# Side-chain swaps in an antibody Fv against the copper chaperone PCu(A)C

The target is the copper chaperone PCu(A)C from Betaproteobacteria, possibly a single domain of it: MISIQRLKLCGLLFTLFCAGAAQAQTVTVRDAWIRGTVQGQSATGAFMELTAKAHARLVAASSPVAGVAEVHNMRMENGVMRMFPVAGIDIPAGRSVKLASGGYHVMLMQLQKPLNAGDKVPLSLTFELADKKRETVELSVEVRDVRGQPVKSHHGH

The starting Fv, with its heavy chain (HC) and light chain (LC) each numbered sequentially: VH: QVQLQQSGAELVRPGTSVKMSCKAAGYTFTDYHMGWIKQRPGHGLEWIGDIDTDDGETNYNEKFKVKATLTADTSSVTAYMQLSSLTSEDSAIYYCTRYYFPQPEYWGQGTLVTVSA VL: DIVMTQSPSSLAMSVGQKVTLSCKSSQSLSNTKPPIYFLAWYQQKPGQSPKMLVYFASDRHSGVPDRFIGSGSGTDFTLTISSVQAEDLADYFCQQSLKLPFTFGAGTKLELK

The predicted pose of the binder on its target:
């Protein structure tokens, strides 16, 4: 009799825990950065690591700094390099998916002005979940130089 | 700062093999593919091949497919190229290069290989 | 193989003059919409490894002086140096990365008078 009452209490605590976990975002974005640009460059990439608690799919991106933002892949196919938009990037539950210049990435095109290293750029990512609901993650993404590092101080250090 | 530090010059005999290294620093090694380029006077720059440093997948120029073997070791942050069955035509400077959207972006200082009887 | 043809093979110029280097490919260097051209330009100074100047035909690499201007489309590409400086003494190569094997032009040697 006591074990049944303890199971009911554990079930209530589990319900409260699940309700709290249901409010947490499904996709975590880590190490997001944008490659800096100078005058004369009209496109760049945004790179990051995506981890999902449940299966999710990155289906769209946007930023006010780019006239066009697309989810892309890059692959060698029959000896020909192809860079192309994709309908989405699948992020399996509990797995990490890397967005890098040699594979999946977010392409930012029609840039209106240079993106200077050290700038913070708004980036909106839209994910489609298994139940077809959408989850948007709003980021403030650091622009890094072509080395992938933050800009050092102008004070000569 | 991106650094690609290549191994030192090699003086080798015909018919032997050589393995050269390209140690990367200043960036995340597995985020970028590594290419290899041959330079000889009179023959210009020749692309040998490249490797995806994350999963080890390679592409080779058919001219070099038997000659060269590309590998990468993530634990030592180093890419390697082995050249086999060396002849005088393999005497050259060999560069490793980090790609940006498969375009050679940063280059190592080069490894001079001299094949001499 | 995609053949990359550069002209002229060598050129002697005075400081301050405008230089236009030509690179032609045997086939189009784009298969995207809108076009992205898989064409890069490299500078190699004596005794040094190559340095990227331009990628995607027209995007100047960071830290490259704005006097270096890449342009062109399809199969016809140019590198313009709007006002040549003494430090521009080098070989200049174009390179395609659309189709295996990736290939380079034979280069243009820029000499200063």
């Amino acid at each position: 009799m006591i074990s049944i009452q303890r199971l009911k209490l554990c079930g209530l605590l589990f319900t409260l825990f699940c309700a709290g976990a249901a409010q947490a975002q499904t996709v975590t974005v880590r190490d997001a950065w944008i490659r800096g640009t100078v005058q004369g460059q009209s496109a760049t990439g945004a790179f990051m690591e995506l981890t999902a608690k449940a299966h999710a799919r990155l289906v769209a991106a946007s930023s006010p700094v780019a006239g066009v933002a697309e989810v892309h892949n890059m692959r060698m196919e029959n000896g020909v390099m192809r860079m192309f938009p994709v309908a989405g990037i699948d992020i399996p539950a509990g797995r990490s998916v890397k967005l890098a210049s040699g594979g999946y990435h977010v392409m930012l095109m029609q840039l209106q002005k240079p993106l200077n290293a050290g700038d913070k750029v708004p980036l909106s990512l839209t994910f489609e979940l298994a139940d077809k609901k959408r989850e948007t993650v709003e980021l403030s993404v650091e622009v890094r130089d072509v080395r992938g590092q933050p800009v050092k101080s102008h004070h000569g250090h | 700062q991106v650094q690609l530090q290549q191994s030192g010059a090699e003086l080798v005999r015909p018919g032997t093999s050589v393995k050269m290294s390209c140690k990367a620093a200043g960036y995340t090694f597995t985020d970028y593919h590594m290419g290899w380029i041959k330079q000889r006077p009179g023959h210009g720059l020749e692309w040998i091949g490249d490797i995806d440093t994350d999963d080890g997948e390679t592409n080779y120029n058919e001219k070099f497919k038997v000659k060269a073997t590309l590998t990468a070791d993530t634990s030592s942050v180093t890419a390697y190229m082995q050249l086999s069955s060396l002849t005088s035509e393999d005497s050259a400077i060999y560069y490793c290069t980090r790609y940006y959207f498969p375009q050679p972006e940063y280059w190592g200082q080069g490894t001079l290989v001299t094949v001499s009887a | 193989d995609i053949v990359m043809t550069q002209s002229p093979s060598s050129l002697a110029m005075s400081v301050g003059q405008k230089v236009t280097l030509s690179c032609k490919s045997s086939q189009s260097l784009s298969n995207t919409k809108p076009p992205i051209y898989f064409l890069a330009w490299y500078q190699q100074k004596p005794g040094q490894s190559p340095k990227m100047l331009v990628y995607f035909a027209s995007d100047r690499h960071s830290g490259v002086p704005d006097r270096f201007i890449g342009s062109g489309s399809g199969t016809d590409f140019t590198l313009t140096i709007s006002s040549v400086q003494a430090e521009d003494l080098a070989d200049y190569f174009c390179q395609q990365s659309l189709k295996l094997p990736f290939t380079f032009g034979a280069g243009t040697k820029l000499e200063l008078k």

Every structure and outcome here is a model's prediction, and none comes from a laboratory measurement.

## HC Y32L and Y106R

HC Y32, in CDR-H1, grazes target W33 and S101, while HC Y106, in CDR-H3, grazes target V146 and R147. The predicted affinity conferred by Y32L and Y106R roughly equals that of the starting design, which remains the parent sequence.

Neither new residue makes a steady contact. The pose shifts, and some contacts elsewhere change with it. Both tyrosines appear dispensable at this stage.

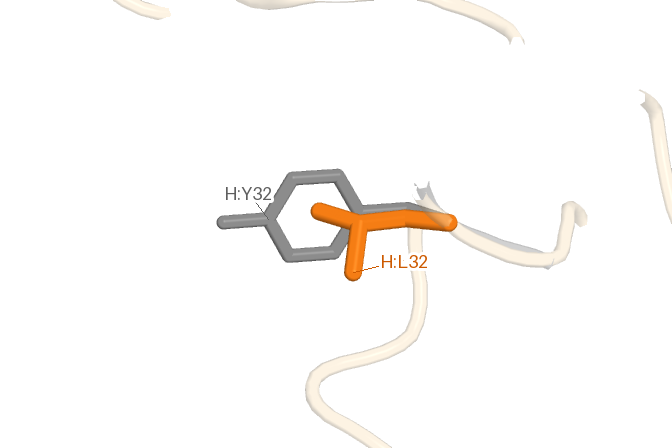
HC Y32L, with the old binder laid onto the new pose, the old side chain gray and the new one orange; no target residue, blue in these close-ups, is near enough to draw. Each close-up shows one of several predicted models, with close polar atoms joined by dashes; the text goes by what most predictions agree on, which may be fewer bonds.

## HC D31I and LC N31Q

HC D31 forms a salt bridge with target K98, and LC N31, in CDR-L1, hydrogen-bonds to the backbone of target M81. From what the model says, D31I with N31Q likely has little effect on binding, so the parent sequence stays.

HC I31 packs against target W33 and A100 and makes a backbone hydrogen bond with target S101. LC Q31 only brushes the target. The new packing may offset the lost polar contacts.

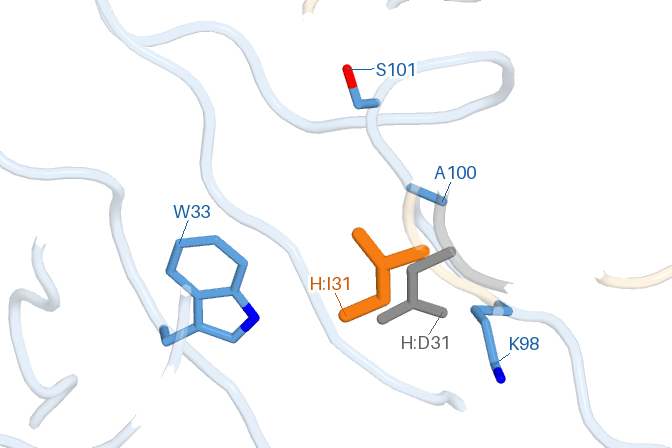
HC D31I with target W33, K98, A100 and S101.

## HC E105W with LC F56M and D59Q

HC E105, in CDR-H3, forms a salt bridge with target R35. In CDR-L2, LC F56 rests on target M83 and LC D59 on target Q41. The variant with all three swaps is predicted to bind less strongly and is set aside.

The model cannot place it with confidence. Replacing an arginine's acidic partner with bulky tryptophan is a plausible cause, but either LC swap could contribute.

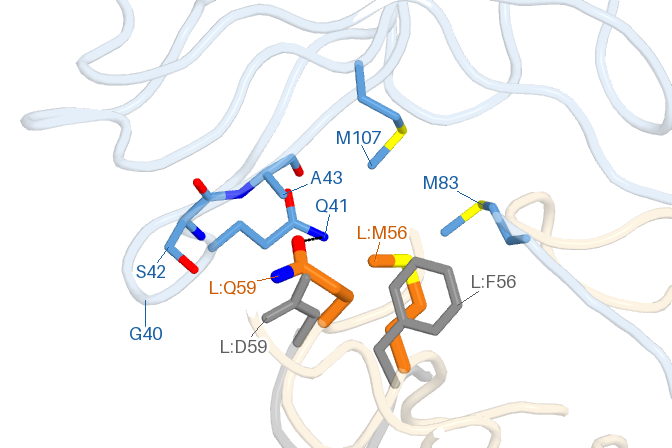
LC D59Q and F56M with target G40, Q41, S42, A43, M83 and M107.

## HC H33P and F101L with LC F102N

HC H33, in CDR-H1, lightly touches target G102. HC F101, in CDR-H3, lies against target F47, M74, M83, S101 and H105, and LC F102, in CDR-L3, against target M76. Think of these swaps as a large predicted upgrade to binding. The variant becomes the parent sequence.

HC P33 packs against target G102, and LC N102 against target R82. HC L101 sits among target F47, M83, H105 and M107, with a backbone hydrogen bond to target S101. Next door, HC Y100 gains hydrogen bonds to target T44 and the G45 backbone. The smaller leucine may let CDR-H3 seat better on these strands, although the credit belongs to the swaps as a set.

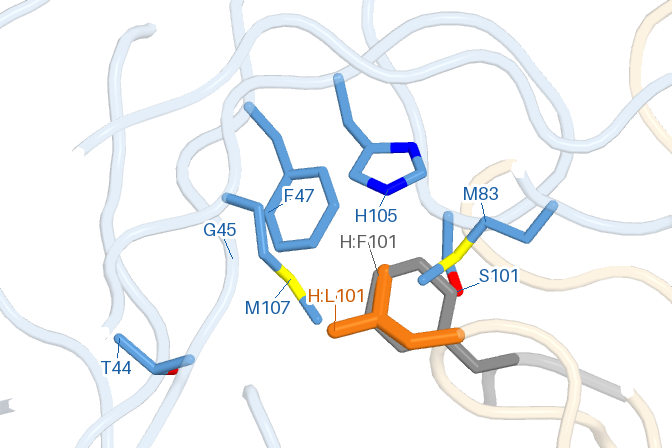
HC F101L with target T44, G45, F47, M83, S101, H105 and M107.

## HC Y32T

HC Y32 now packs against target S101. The computed affinity conferred by Y32T falls far below that of the parent sequence, and the swap is dropped.

Threonine hydrogen-bonds to target S101, so the contacts alone do not explain the loss. Leucine was tolerated here in an earlier setting. A short, polar, β-branched residue may support the loop poorly beside the new HC P33.

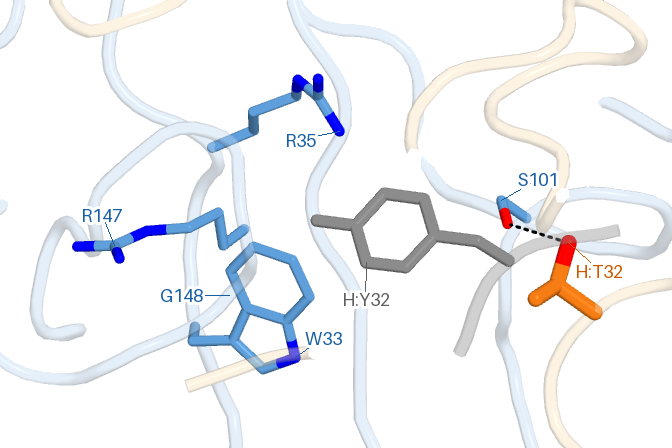
HC Y32T with target W33, R35, S101, R147 and G148.

## HC Y100I

HC Y100 packs against target R35 and F47 and hydrogen-bonds to target T44 and the G45 backbone. From what the model says, Y100I likely diminishes binding severely. Tyrosine stays.

No reliable pose emerges. Isoleucine has neither the hydroxyl nor the flat ring that can lie along an arginine, and this swap alone cannot tell which matters.

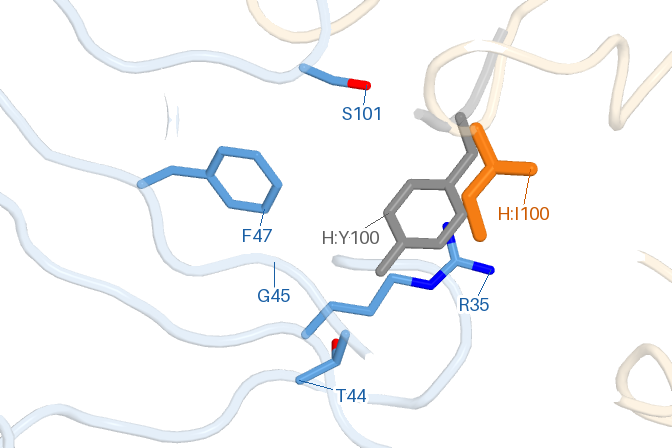
HC Y100I, with the variant laid onto the earlier design's pose, near target R35, T44, G45, F47 and S101.

## LC N31M and S58W

LC N31 now hydrogen-bonds to the backbone of target M83 and packs against target F84. LC S58, in CDR-L2, skims target G40. The N31M and S58W variant is expected to bind about as strongly as the parent sequence, which is retained.

LC M31 packs against target M81, perhaps compensating for the lost bond. LC W58 merely skims target G40 and S42, so its bulk seems to go unused.

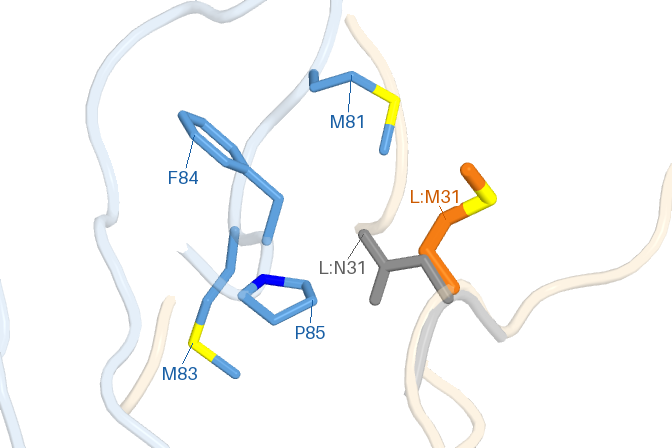
LC N31M with target M81, M83, F84 and P85.

## LC S62H

LC S62, in CDR-L2, hydrogen-bonds to target Q41 and touches target V146. Think of S62H as a predicted upgrade to binding, and it joins the parent sequence.

Histidine gives up the hydrogen bond but packs against both V146 and R147 in a target loop. Its ring probably covers surface that serine is too small to reach.

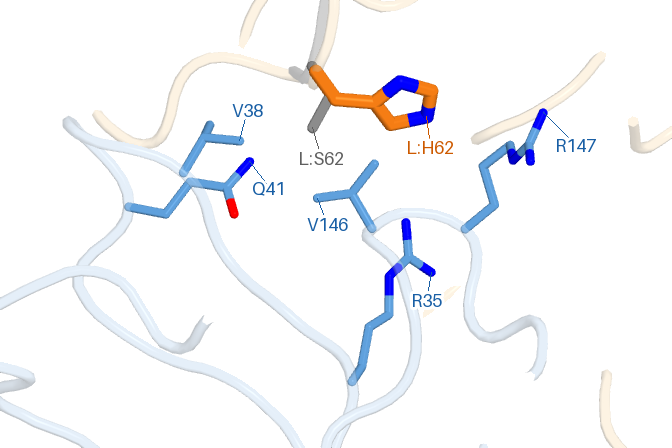
LC S62H with target R35, V38, Q41, V146 and R147.

## LC F38L

LC F38, in CDR-L1, packs against target M83. The predicted affinity conferred by F38L exceeds that of the parent sequence, so leucine is carried forward.

Leucine keeps the same partner. The LC K33 backbone gains a hydrogen bond to target E70 and LC N102 packs against target R82, while LC F56 leaves target M107. A smaller hydrophobic side chain may let CDR-L1 settle more favorably around the methionine.

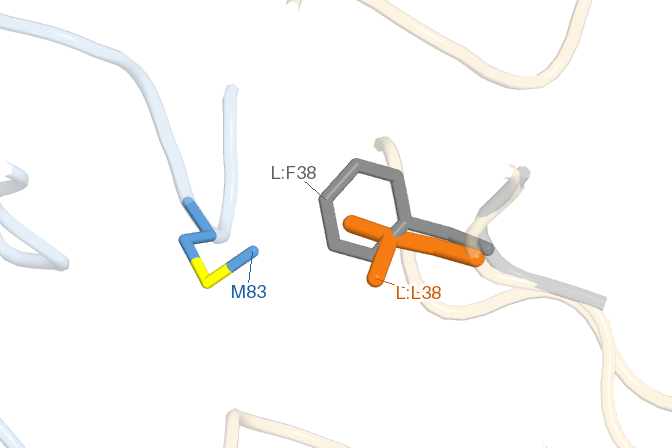
LC F38L with target M83.

## HC Q103M and LC L98F

HC Q103, in CDR-H3, has no steady target contact. LC L98, in CDR-L3, packs against target M81 and pairs backbone to backbone with target R82. From what the model says, Q103M with L98F likely enhances binding. Both enter the parent sequence.

LC F98 keeps the leucine's contacts, and HC M103 still makes none. Elsewhere, HC L101 gains packing on target M74 and M83, and HC P33 on target S101, while HC Y100 loses its bond to target T44. An aromatic ring often sits well against methionine, but the benefit may be indirect and could come from either swap.

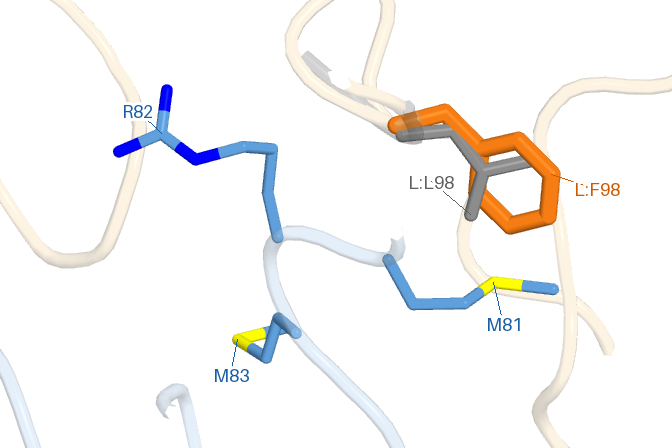
LC L98F with target M81, R82 and M83.

## HC Y27F

HC Y27, in CDR-H1, makes glancing contact with target Q149. The Y27F variant is predicted to bind about as strongly as the parent sequence and is not adopted.

Phenylalanine makes the same faint contact, suggesting that the hydroxyl does little at this edge.

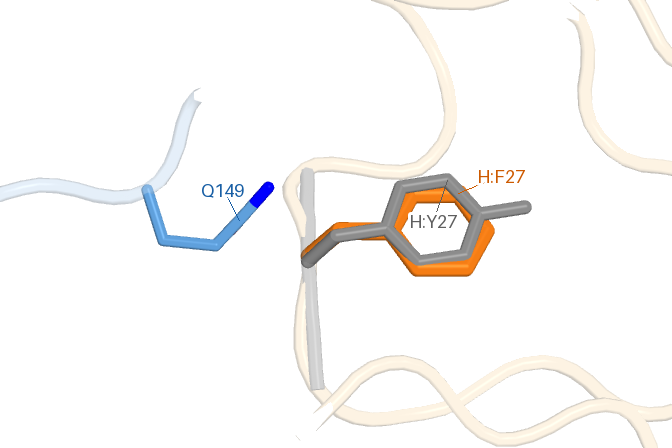
HC Y27F with target Q149.

## LC N31S

LC N31 hydrogen-bonds to the target M83 backbone and lies against target F84 and P85. Think of N31S as a neutral swap for predicted binding. The parent sequence keeps asparagine.

Serine only grazes this target loop. Glutamine and methionine were also tolerated in paired swaps, so the asparagine's hydrogen bond probably contributes little.

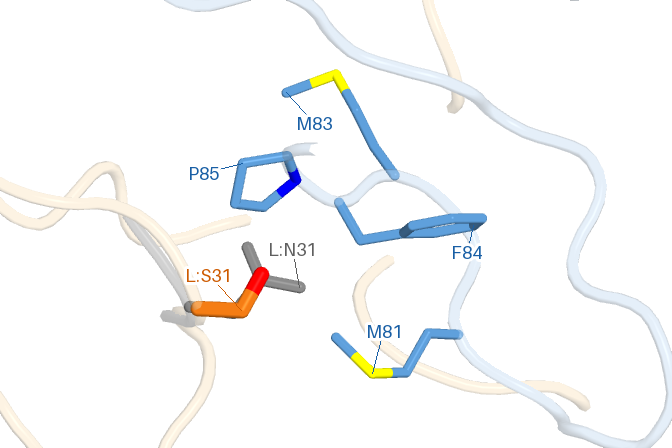
LC N31S with target M81, M83, F84 and P85.

## LC F98Y

LC F98 packs against target M81 and shares a backbone hydrogen bond with target R82. The computed affinity conferred by F98Y about matches that of the parent sequence, so phenylalanine stays.

Tyrosine preserves both interactions, and its hydroxyl finds no evident partner. Either ring appears to serve.

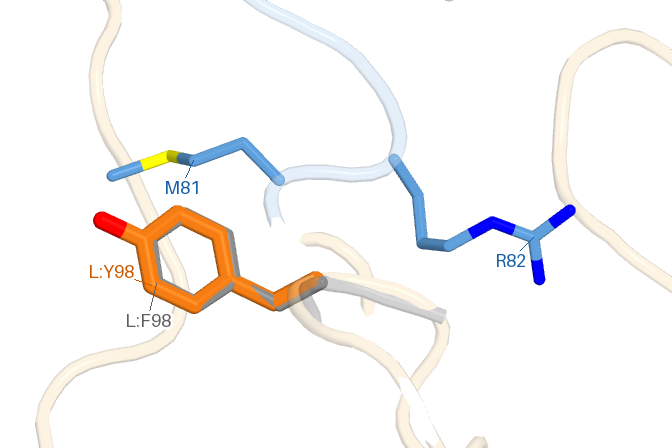
LC F98Y with target M81 and R82.

## HC E105D and LC Y55W

HC E105 pairs with target R35, while the framework residue LC Y55 both packs against target Q41 and hydrogen-bonds to it. From what the model says, E105D with Y55W likely diminishes binding. Neither is kept.

The shorter HC D105 retains the salt bridge, but LC W55 scarcely reaches target Q41. That lost contact is the more visible suspect, though aspartate could also strain CDR-H3, where HC P102 parts from target R82.

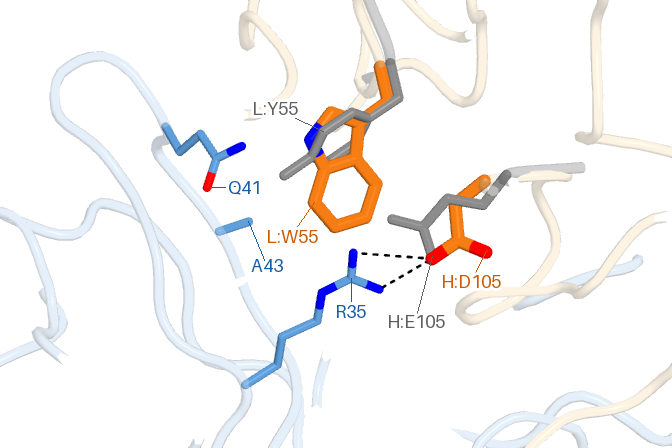
LC Y55W and HC E105D with target R35, Q41 and A43.

## LC P34L, H62S and K99L

LC P34, in CDR-L1, packs against target V68, M109 and Q110. LC H62 covers target V146 and R147, and LC K99, in CDR-L3, lies on target V80 and M81. The variant with these swaps is expected to bind less strongly, and the parent sequence stands.

LC L99 keeps the lysine's partners. LC S62 regains its bond to target Q41 but loses target R147, undoing an earlier favorable swap. LC L34 moves to target M83, and LC N31 loses its contacts, suggesting that proline helps shape CDR-L1. Either of these last two swaps could account for the decline.

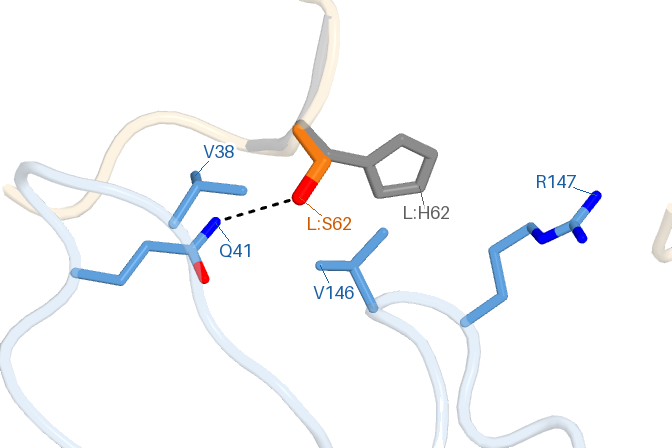
LC H62S with target V38, Q41, V146 and R147.

## HC Y100F

HC Y100 packs against target R35 and hydrogen-bonds to the target G45 backbone. Think of Y100F as neutral for predicted binding, leaving the parent sequence unchanged.

Phenylalanine loses the hydrogen bond but stays on the arginine. Together with the large loss for Y100I, this points to the aromatic ring as the important feature.

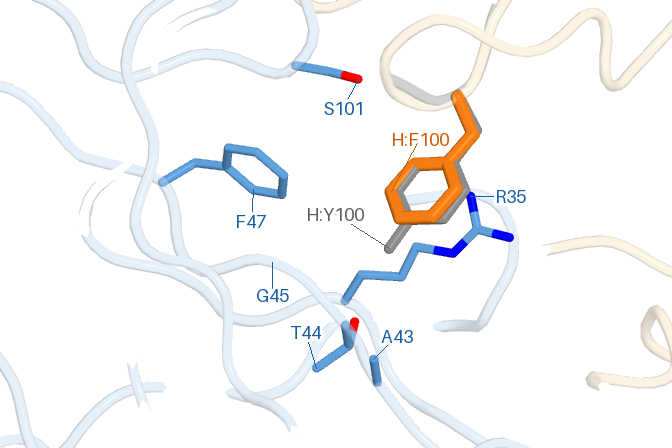
HC Y100F with target R35, A43, T44, G45, F47 and S101.

## The resulting design

The best design carries HC H33P, F101L and Q103M with LC F38L, S62H, L98F and F102N. It has a confidently modelled interface and is predicted to bind far better than the starting Fv.

Its sequence is: VH: QVQLQQSGAELVRPGTSVKMSCKAAGYTFTDYPMGWIKQRPGHGLEWIGDIDTDDGETNYNEKFKVKATLTADTSSVTAYMQLSSLTSEDSAIYYCTRYYLPMPEYWGQGTLVTVSA VL: DIVMTQSPSSLAMSVGQKVTLSCKSSQSLSNTKPPIYLLAWYQQKPGQSPKMLVYFASDRHHGVPDRFIGSGSGTDFTLTISSVQAEDLADYFCQQSFKLPNTFGAGTKLELK

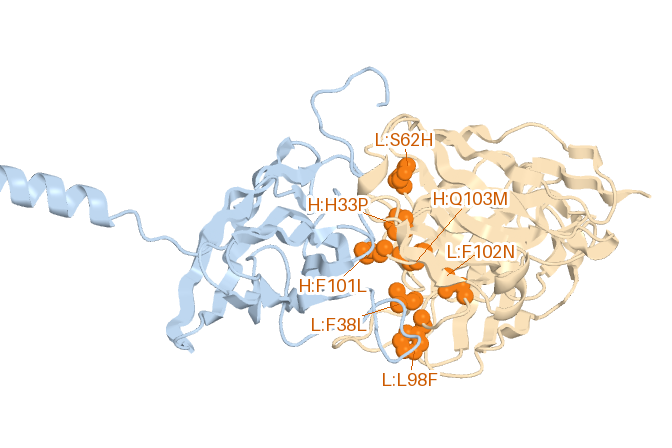
The whole final complex, with the target pale blue, the binder pale orange and side chains that differ from the start as orange spheres.

## What this target wants from a binder

The predictions favor a CDR-H3 with an aromatic ring at HC 100 against target R35, and an acid at HC 105 pairing with the same arginine. Leucine at HC 101 fits the largely hydrophobic patch around target F47, M74, M83, H105 and M107, though it arrives together with HC P33 and LC N102. Further acids, HC D31, D50, D52, D54 and D55, meet target K98, R82 and R75, but only D31 is varied, and it appears replaceable.

On the light chain, the model prefers leucine at LC 38 against target M83 and histidine at LC 62 over target V146 and R147. Either phenylalanine or tyrosine suits LC 98, where CDR-L3 pairs its backbone with the target loop from V80 to R82. LC 31 tolerates varied side chains, and HC 27 needs no hydroxyl.

The clearest swaps to avoid are HC Y100I and Y32T. On weaker evidence from combined swaps, the predictions also favor keeping HC E105 and LC P34, Y55, F56 and D59.